The target is a DUF3710 domain-containing protein from a Pseudonocardiales bacterium.

Target sequence: MFGRRRRQRHELVDGAFLDEEPAGGDEIRGEDAALVEGPYDAADAPVDDRPRLDLGSLRLLVPEGAQLQVEVDRGGPVRAVHLVVPQGQITVTAYAAPRSGGLWAAVARELAGQLRSDGARIGLHAGEWGREISAVTPDAVLRFLGVDGPRWMLRGVAAGSQAQADALAEALRDVVRATVVVRGPDPLPVRSALPLQLPEPLAEQLEQAAPQAKQGARAQPVARITQRGRRPGTARP

Starting nanobody, numbered sequentially along the chain: DVQLQASGGGSVQAGGSLRLSCVASQNIADFFLVGWYRQVPGSQRERVALILLQFTFYAGSVEGRFTISRDNAKNSIYLQMNNLKPEDSAVYYCRAQDLISYWGQGTQVTVSS

In silico complex, binder last:
Amino acid sequence: MFGRRRRQRHELVDGAFLDEEPAGGDEIRGEDAALVEGPYDAADAPVDDRPRLDLGSLRLLVPEGAQLQVEVDRGGPVRAVHLVVPQGQITVTAYAAPRSGGLWAAVARELAGQLRSDGARIGLHAGEWGREISAVTPDAVLRFLGVDGPRWMLRGVAAGSQAQADALAEALRDVVRATVVVRGPDPLPVRSALPLQLPEPLAEQLEQAAPQAKQGARAQPVARITQRGRRPGTARP
Amino acid sequence: DVQLQASGGGSVQAGGSLRLSCVASQNIADFFLVGWYRQVPGSQRERVALILLQFTFYAGSVEGRFTISRDNAKNSIYLQMNNLKPEDSAVYYCRAQDLISYWGQGTQVTVSS
């Protein structure tokens, strides 16, 4: 049975430290990766030829061999985004965060406690942007990571088979590393998700292709926008 | 600020079925975890069923009898409970989580022999 009120305290005291990857020493934590690669704030977005899907607050690159699936109401905001990769499923979400940083560390502690209370075996790992969490359940392995940016925090979640846990974690890092976060100027409460929007041309295609979505059910058929990942520099013009 | 409203509980004889519903006050389609828990007075709350991204998990005592589902367009989480047993009697709570967990107020399920 799970006691939510104690999860944060228990994760600090009871956190089994499972270091699947060596901590690369304090001097190589995250800072060097942030200087070279993403995730990026929109103000520092790279000028490259990578075909990111613009979802308003996020610009996502679909990895080679993956599918991006977007759940959206007709004419409305995006409800959910999933990346289906051979190793499992990945979701990234950006949240409003304080300018002072530190949101991921707090969220990670809370999350580890909750997952342990749910019966998962938890591992804590040093990652290039901060702590990563692995959780093992009988049927799946989960990986969580987060990146603090200016007024935002990007969180990645991945799930897949235990046999593919390392590949899944690397796939998650690759997705996060390529992501651009567009915080925007609007005030939002800390920890609230940044809104997502479907690009207008795609929204129009969806309205024409799915009239049943509007009429058929209250469970509104979500558009599935499938985009296969492309290898960088090998695009077929 | 997300509120979850659970409903659908009631009294039923053993072998019967119930369907629990949980409606969120706002979009939860992008929450990585939704689930149902139950609690008997004097005991700790226990996991019944979870959806973690694309994966579902069930407590062993309910596997094969209960089915969790979600309808993201309706901001709803469901638990179909079939072949109910007296030991399934409890208050059932729905849960949804992105950065923090949100919990419903609970709905009572009573299964009589």
């Amino acid at each position: 049975m799970f006691g939510r009120r104690r999860r944060q305290r228990h994760e600090l005291v009871d956190g089994a430290f499972l270091d699947e990857e060596p901590a690369g020493g304090d001097e190589i934590r995250g800072e060097d990766a942030a200087l070279v690669e993403g995730p990026y704030d929109a103000a520092d977005a790279p000028v490259d030829d990578r075909p990111r899907l613009d979802l308003g607050s996020l610009r996502l690159l679909v990895p080679e061999g993956a599918q991006l699936q977007v759940e959206v109401d007709r004419g409305g905001p995006v409800r959910a985004v999933h990346l289906v990769v051979p190793q499992g499923q990945i979701t990234v979400t950006a949240y409003a965060a304080p300018r002072s940083g530190g949101l991921w560390a707090a969220v990670a502690r809370e999350l580890a406690g909750q997952l342990r209370s749910d019966g998962a075996r938890i591992g804590l790992h040093a990652g290039e942007w901060g702590r990563e969490i692995s959780a093992v359940t009988p049927d799946a392995v989960l990986r969580f990571l987060g990146v603090d940016g200016p007024r935002w925090m990007l969180r990645g979640v991945a799930a897949g088979s235990q046999a593919q846990a390392d590949a899944l974690a690397e796939a998650l890092r690759d997705v996060v590393r390529a992501t651009v976060v567009v915080r925007g100027p609007d005030p939002l409460p800390v920890r609230s998700a940044l809104p997502l929007q479907l690009p207008e041309p795609l929204a129009e295609q969806l309205e024409q292709a799915a009239p049943q979505a509007k009429q058929g059910a209250r469970a509104q058929p979500v558009a599935r926008i499938t985009q296969r990942g492309r290898r960088p520099g090998t695009a077929r013009p | 600020d997300v509120q979850l409203q659970a409903s659908g509980g009631g009294s039923v004889q053993a072998g019967g079925s119930l369907r629990l519903s949980c409606v969120a006050s706002q979009n939860i389609a992008d929450f990585f975890l939704v689930g149902w828990y139950r609690q008997v007075p004097g005991s700790q709350r226990e996991r019944v069923a979870l959806i973690l991204l694309q994966f579902t998990f069930y407590a062993g005592s309910v596997e094969g009898r209960f089915t969790i589902s979600r309808d993201n367009a309706k901001n709803s989480i469901y638990l179909q409970m079939n072949n109910l047993k007296p030991e399934d009697s409890a208050v059932y709570y729905c849960r949804a989580q992105d950065l923090i967990s949100y919990w419903g107020q609970g709905t009572q399920v009573t299964v009589s022999s």

All structures and binding outcomes described here are computed predictions, not measurements.

## Aspartate at position 32

Should we expect F32D to enhance affinity, reduce it or leave it alone? It is predicted to reduce it sharply. The binder's F32, in CDR1, rests against the target's helical L111 and the strand residues F144, R155 and V157. With aspartate there, the complex cannot be modelled with confidence. This patch is largely hydrophobic, and a short, charged side chain probably covers it poorly while being costly to pull out of water.

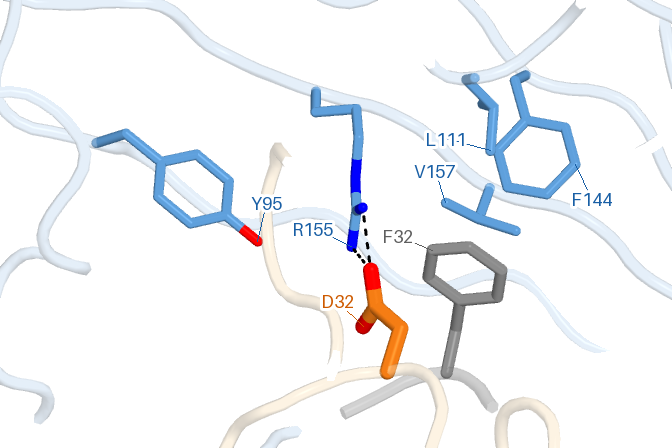
F32D near the target's Y95, L111, F144, R155 and V157, with the old side chain in gray, the new one in orange and target residues in blue. The close-ups each come from a single predicted structure, whose polar contacts are dashed; a bond that most other predictions lack is treated as absent in the text.

## Asparagine at position 32

Is the F32N variant going to bind the target worse? Yes, far worse by prediction, again with no reliable binding arrangement. Asparagine is about the size of aspartate but neutral, so charge alone cannot account for both results. The likelier cause is the loss of a large nonpolar surface against the target's L111, F144 and V157.

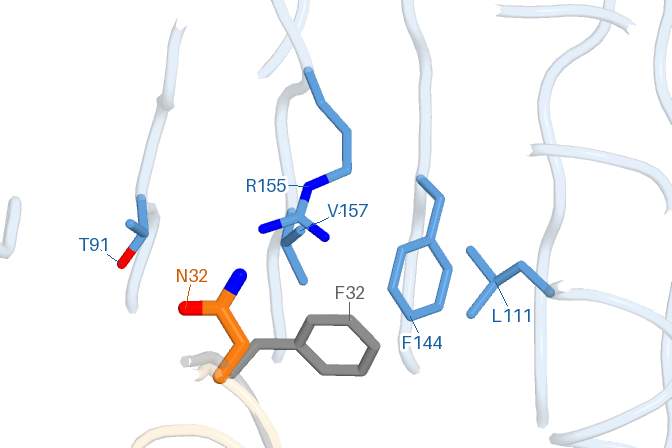
F32N laid onto the earlier design's pose, with the target's T91, L111, F144, R155 and V157.

## Glutamate at position 32

If we can afford only variants that improve binding, does F32E qualify? It doesn't; predicted binding falls steeply. Glutamate reaches farther than aspartate and could in principle pair with the target's R155, yet no dependable complex emerges. A nearby arginine apparently does not make this a site for an acid. The starting design remains the parent sequence.

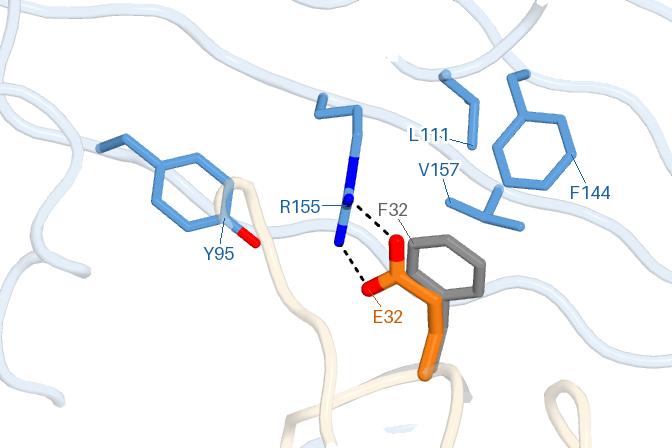
F32E with the target's Y95, L111, F144, R155 and V157.

## Aromatics at positions 98 and 99

Where does D98Y/L99F belong: affinity-enhancing, affinity-reducing or neutral? The prediction is strongly affinity-reducing. In the parent's CDR3, D98 lies against the target's Y95 and hydrogen-bonds through its backbone to R155, while L99 sits among Y95, V107, M153 and R191. The variant cannot be placed on the target with confidence. Two bulky rings may overcrowd the site, but since they arrive together, we cannot blame either one.

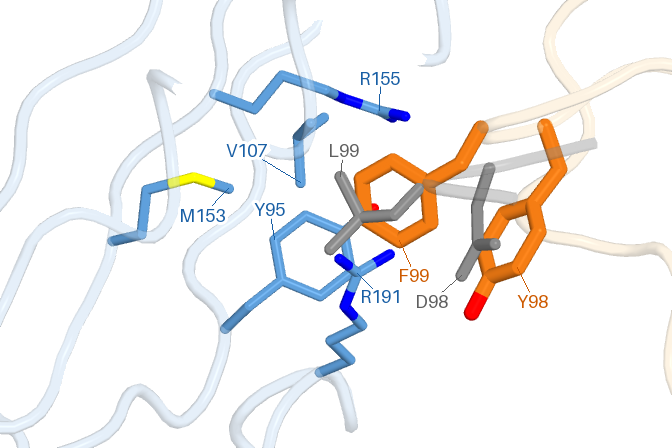
D98Y/L99F with the target's Y95, V107, M153, R155 and R191.

## Proline at position 53

Will L53P weaken binding? Yes, the expected loss is large. The binder's L53, in CDR2, lies across the target's strand residues Q89, V157, A158 and A159, and without it the binding mode becomes uncertain. Proline has less reach, restricts the backbone and lacks an amide hydrogen, so it may both remove contact and distort the loop.

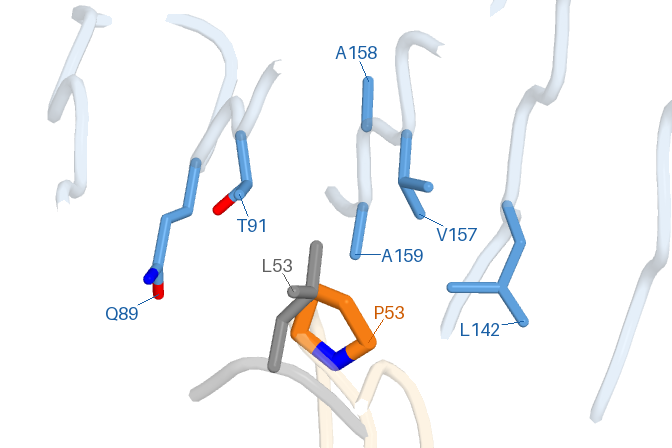
L53P laid onto the earlier design's pose, with the target's Q89, T91, L142, V157, A158 and A159.

## Tyrosine at position 101

With room in the budget only for better binders, do we keep S101Y? No; predicted binding goes down. S101 in CDR3 only grazes the target's Q114, and tyrosine makes fuller contact with it. However, the binder shifts, and its F55 loses touch with the target's G160. The local gain seems to come at the expense of the overall fit.

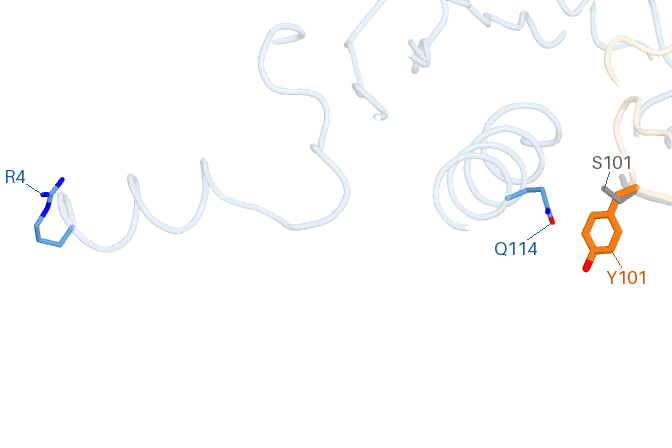
S101Y with the target's R4 and Q114.

## Tryptophan at position 27

How would you classify the effect of N27W on affinity? It is computed to be a large reduction. N27 in CDR1 lies against the target's R79 and hydrogen-bonds to both its side chain and its backbone. Tryptophan keeps the contact but neither bond. The binder moves, and although its Y37 gains contact with the target's D118, its N75 also loses a hydrogen bond to R79. This suggests that R79 needs well-placed polar partners more than bulk.

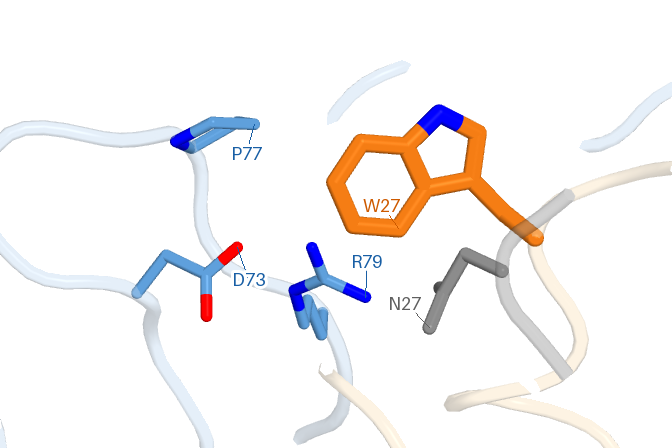
N27W with the target's D73, P77 and R79.

## Aspartate at position 100

Does the I100D variant bind worse than the parent sequence? No, it is predicted to bind better. I100 in CDR3 makes only glancing contact with the target's E110 and R191, so little packing is at stake. Aspartate forms a salt bridge with R191, which plausibly outweighs both the nearby negative charge of E110 and the loss of the backbone hydrogen bond from the binder's D98 to the target's R155. I100D joins the parent sequence.

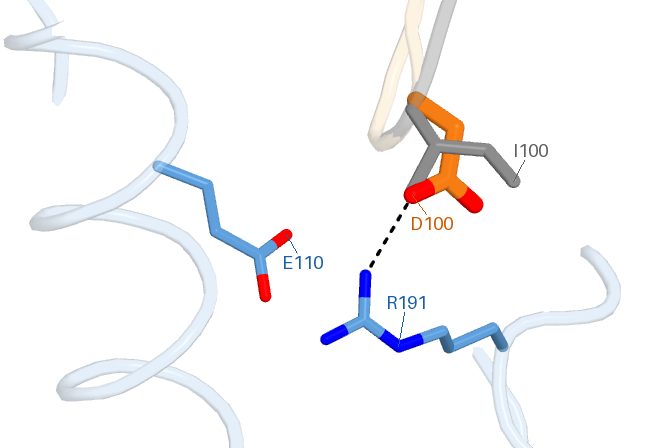
I100D with the target's E110 and R191.

## Substitutions at positions 32 and 54

If only improvements get made, does F32W/Q54L qualify? It does; predicted binding goes up. W32 stays against the target's F144 and V157, though it leaves L111. In CDR2, L54 gives up glutamine's hydrogen bond to the target's Q69, keeps the contact and backbone hydrogen bond with Q89, and adds contact with H82.

Elsewhere, the binder's framework R47 forms a salt bridge with the target's D139, and its L53 reaches H82 and I90. The binder's F55 and L99 lose contact with G160 and M153 respectively, and its D100 no longer pairs with R191. Broader hydrophobic cover of the target's strands may explain the gain, but neither substitution can be credited alone. Both enter the parent sequence.

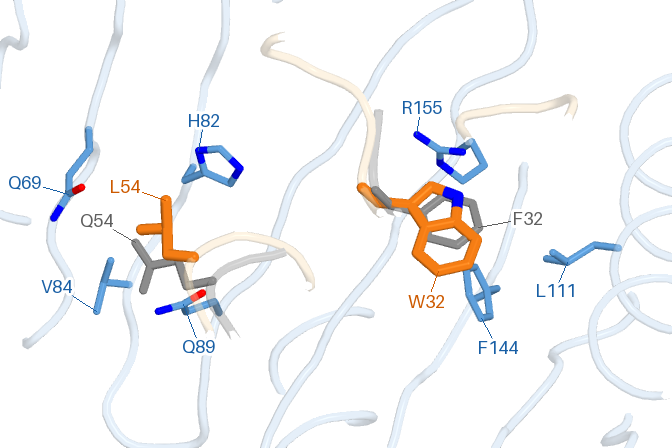
F32W/Q54L with the target's Q69, H82, V84, Q89, L111, F144 and R155.

## Phenylalanine at position 97

Is Q97F affinity-enhancing, affinity-reducing or neutral? It is modelled as affinity-enhancing. Q97 in CDR3 hydrogen-bonds to the target's Q114, whereas phenylalanine lies against both Q114 and L111, on the same helix. The ring thus covers the leucine that position 32 no longer touches, probably a good exchange for a hydrogen bond that water can also supply.

The binder's W32 adds contact with the target's L142, its R47 settles against D139 and its L99 regains M153, while its D98 loses packing with Y95. Q97F is carried forward.

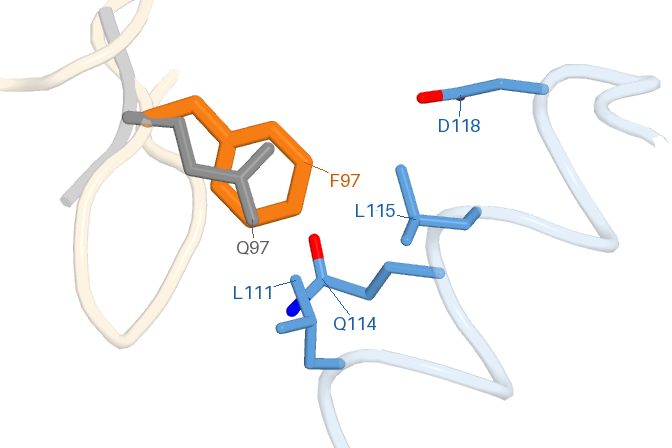
Q97F with the target's L111, Q114, L115 and D118.

## Glutamine at position 99

Should we expect L99Q to bind worse? Yes, much worse. In the parent sequence, L99 nestles among the target's Y95, M153, R155 and R191; with glutamine, the predicted complex is no longer trustworthy. Despite the arginines, the site appears to favor a nonpolar side chain. The earlier D98Y/L99F result cautions against assuming that any hydrophobic residue will do.

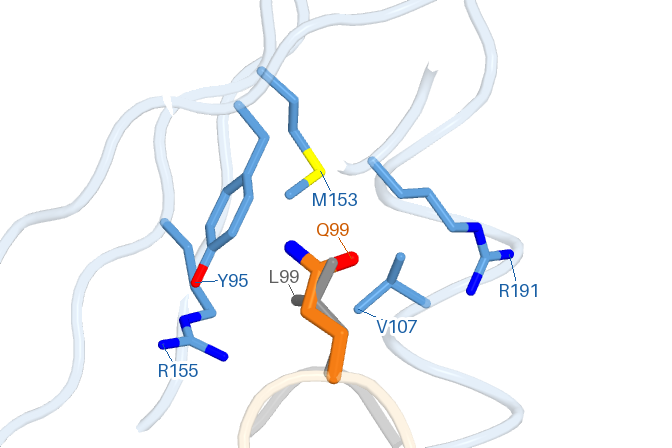
L99Q with the target's Y95, V107, M153, R155 and R191.

## Substitutions at positions 29 and 32

On a budget reserved for gains in binding, does A29N/W32F earn a place? It doesn't; predicted binding declines. N29 in CDR1 touches the target's A80 as well as the R79 that alanine touched. F32 keeps the target's F144 and V157 and trades L142 for L111.

The binder's L52 and L54 gain contact with A159 and Q69 respectively, and its R70 forms a salt bridge with E71. Against that, its N27 loses the hydrogen bond to the R79 backbone, its D30 leaves A80, and its R47 loses packing with D139. Disturbance around R79 or the smaller ring could be responsible, and this pair cannot tell us which. The parent keeps A29 and W32.

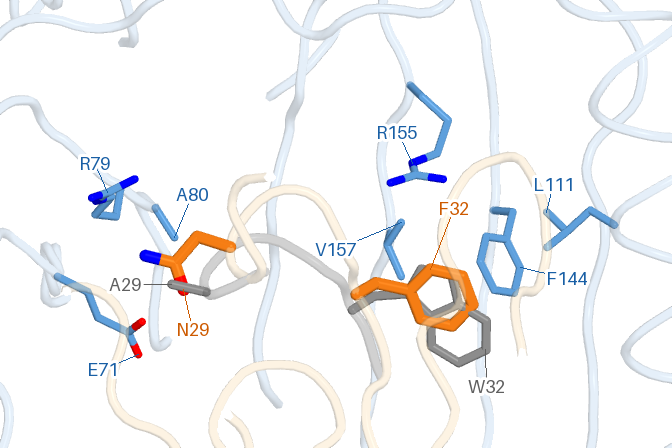
A29N/W32F with the target's E71, R79, A80, L111, F144, R155 and V157.

## Tryptophan at position 55

Which way does F55W move affinity, if at all? The prediction is about neutral. F55 in CDR2 touches the target's Q89 and A159 and makes a backbone hydrogen bond to Q89. Tryptophan loses that bond but extends its contacts to G160, R231 and P232. Meanwhile, the binder's L53 loses the target's I90 and A158, and its F57 loses A140. Gains and losses seem to cancel, and F55 stays.

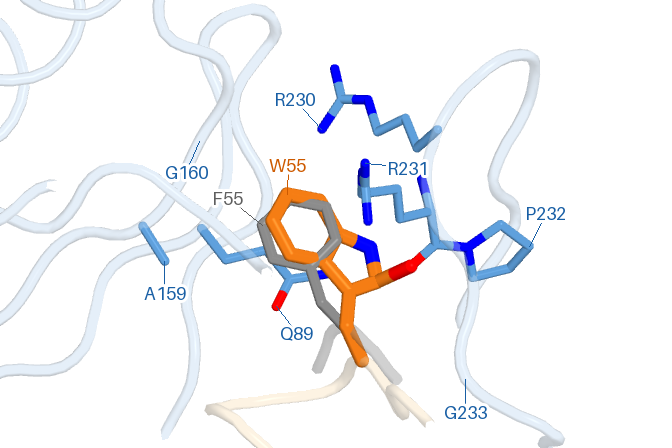
F55W with the target's Q89, A159, G160, R231 and P232.

## Glycine at position 30

Is D30G going to bind worse? No, about equally, according to the prediction. D30 in CDR1 rests against the target's A80, while glycine instead forms a backbone-to-backbone hydrogen bond with R79. Either the side chain contributes little or the new bond makes up for it. The parent sequence keeps D30.

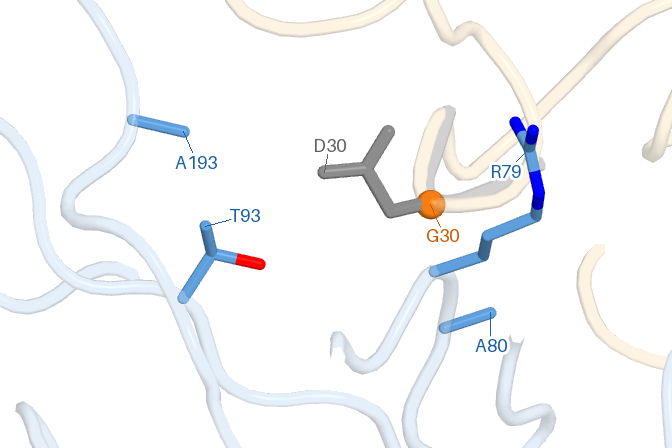
D30G with the target's R79, A80, T93 and A193.

## What the target wants

The best design carries F32W/Q54L/Q97F/I100D. It is predicted to bind far better than the starting nanobody, with a confidently modelled interface.

Its sequence is: DVQLQASGGGSVQAGGSLRLSCVASQNIADFWLVGWYRQVPGSQRERVALILLLFTFYAGSVEGRFTISRDNAKNSIYLQMNNLKPEDSAVYYCRAFDLDSYWGQGTQVTVSS

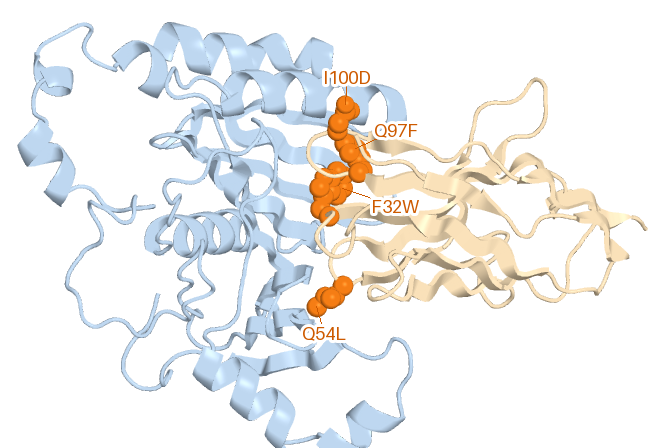
The whole final complex, with the target in pale blue, the binder in pale orange and the side chains that differ from the start as orange spheres.

The predictions favor a hydrophobic center spread over the target's strands and neighboring helix. The binder needs an aromatic residue at 32 against the target's F144 and V157, and leucine suits both 53, near Q89 and A159, and 99, near Y95 and M153. Phenylalanine at 97 covers the target's L111. W32 and L54 are favored as a pair, with their separate contributions unresolved.

Around that center, the predictions favor polar partners. The binder's N27 and N75 hydrogen-bond to the target's R79, and its R47, R95 and D98 form salt bridges with D139, D118 and R155 respectively. Aspartate is preferred to isoleucine at 100, although it ends up hydrogen-bonded to the target's Q114, so its earlier pairing with R191 is not a fixed requirement.

The predictions argue against acids or asparagine at 32, glutamine at 99, proline at 53, and large rings at 27, at 101, or at 98 and 99 together. Glycine at 30 and tryptophan at 55 are tolerated but bring no expected gain.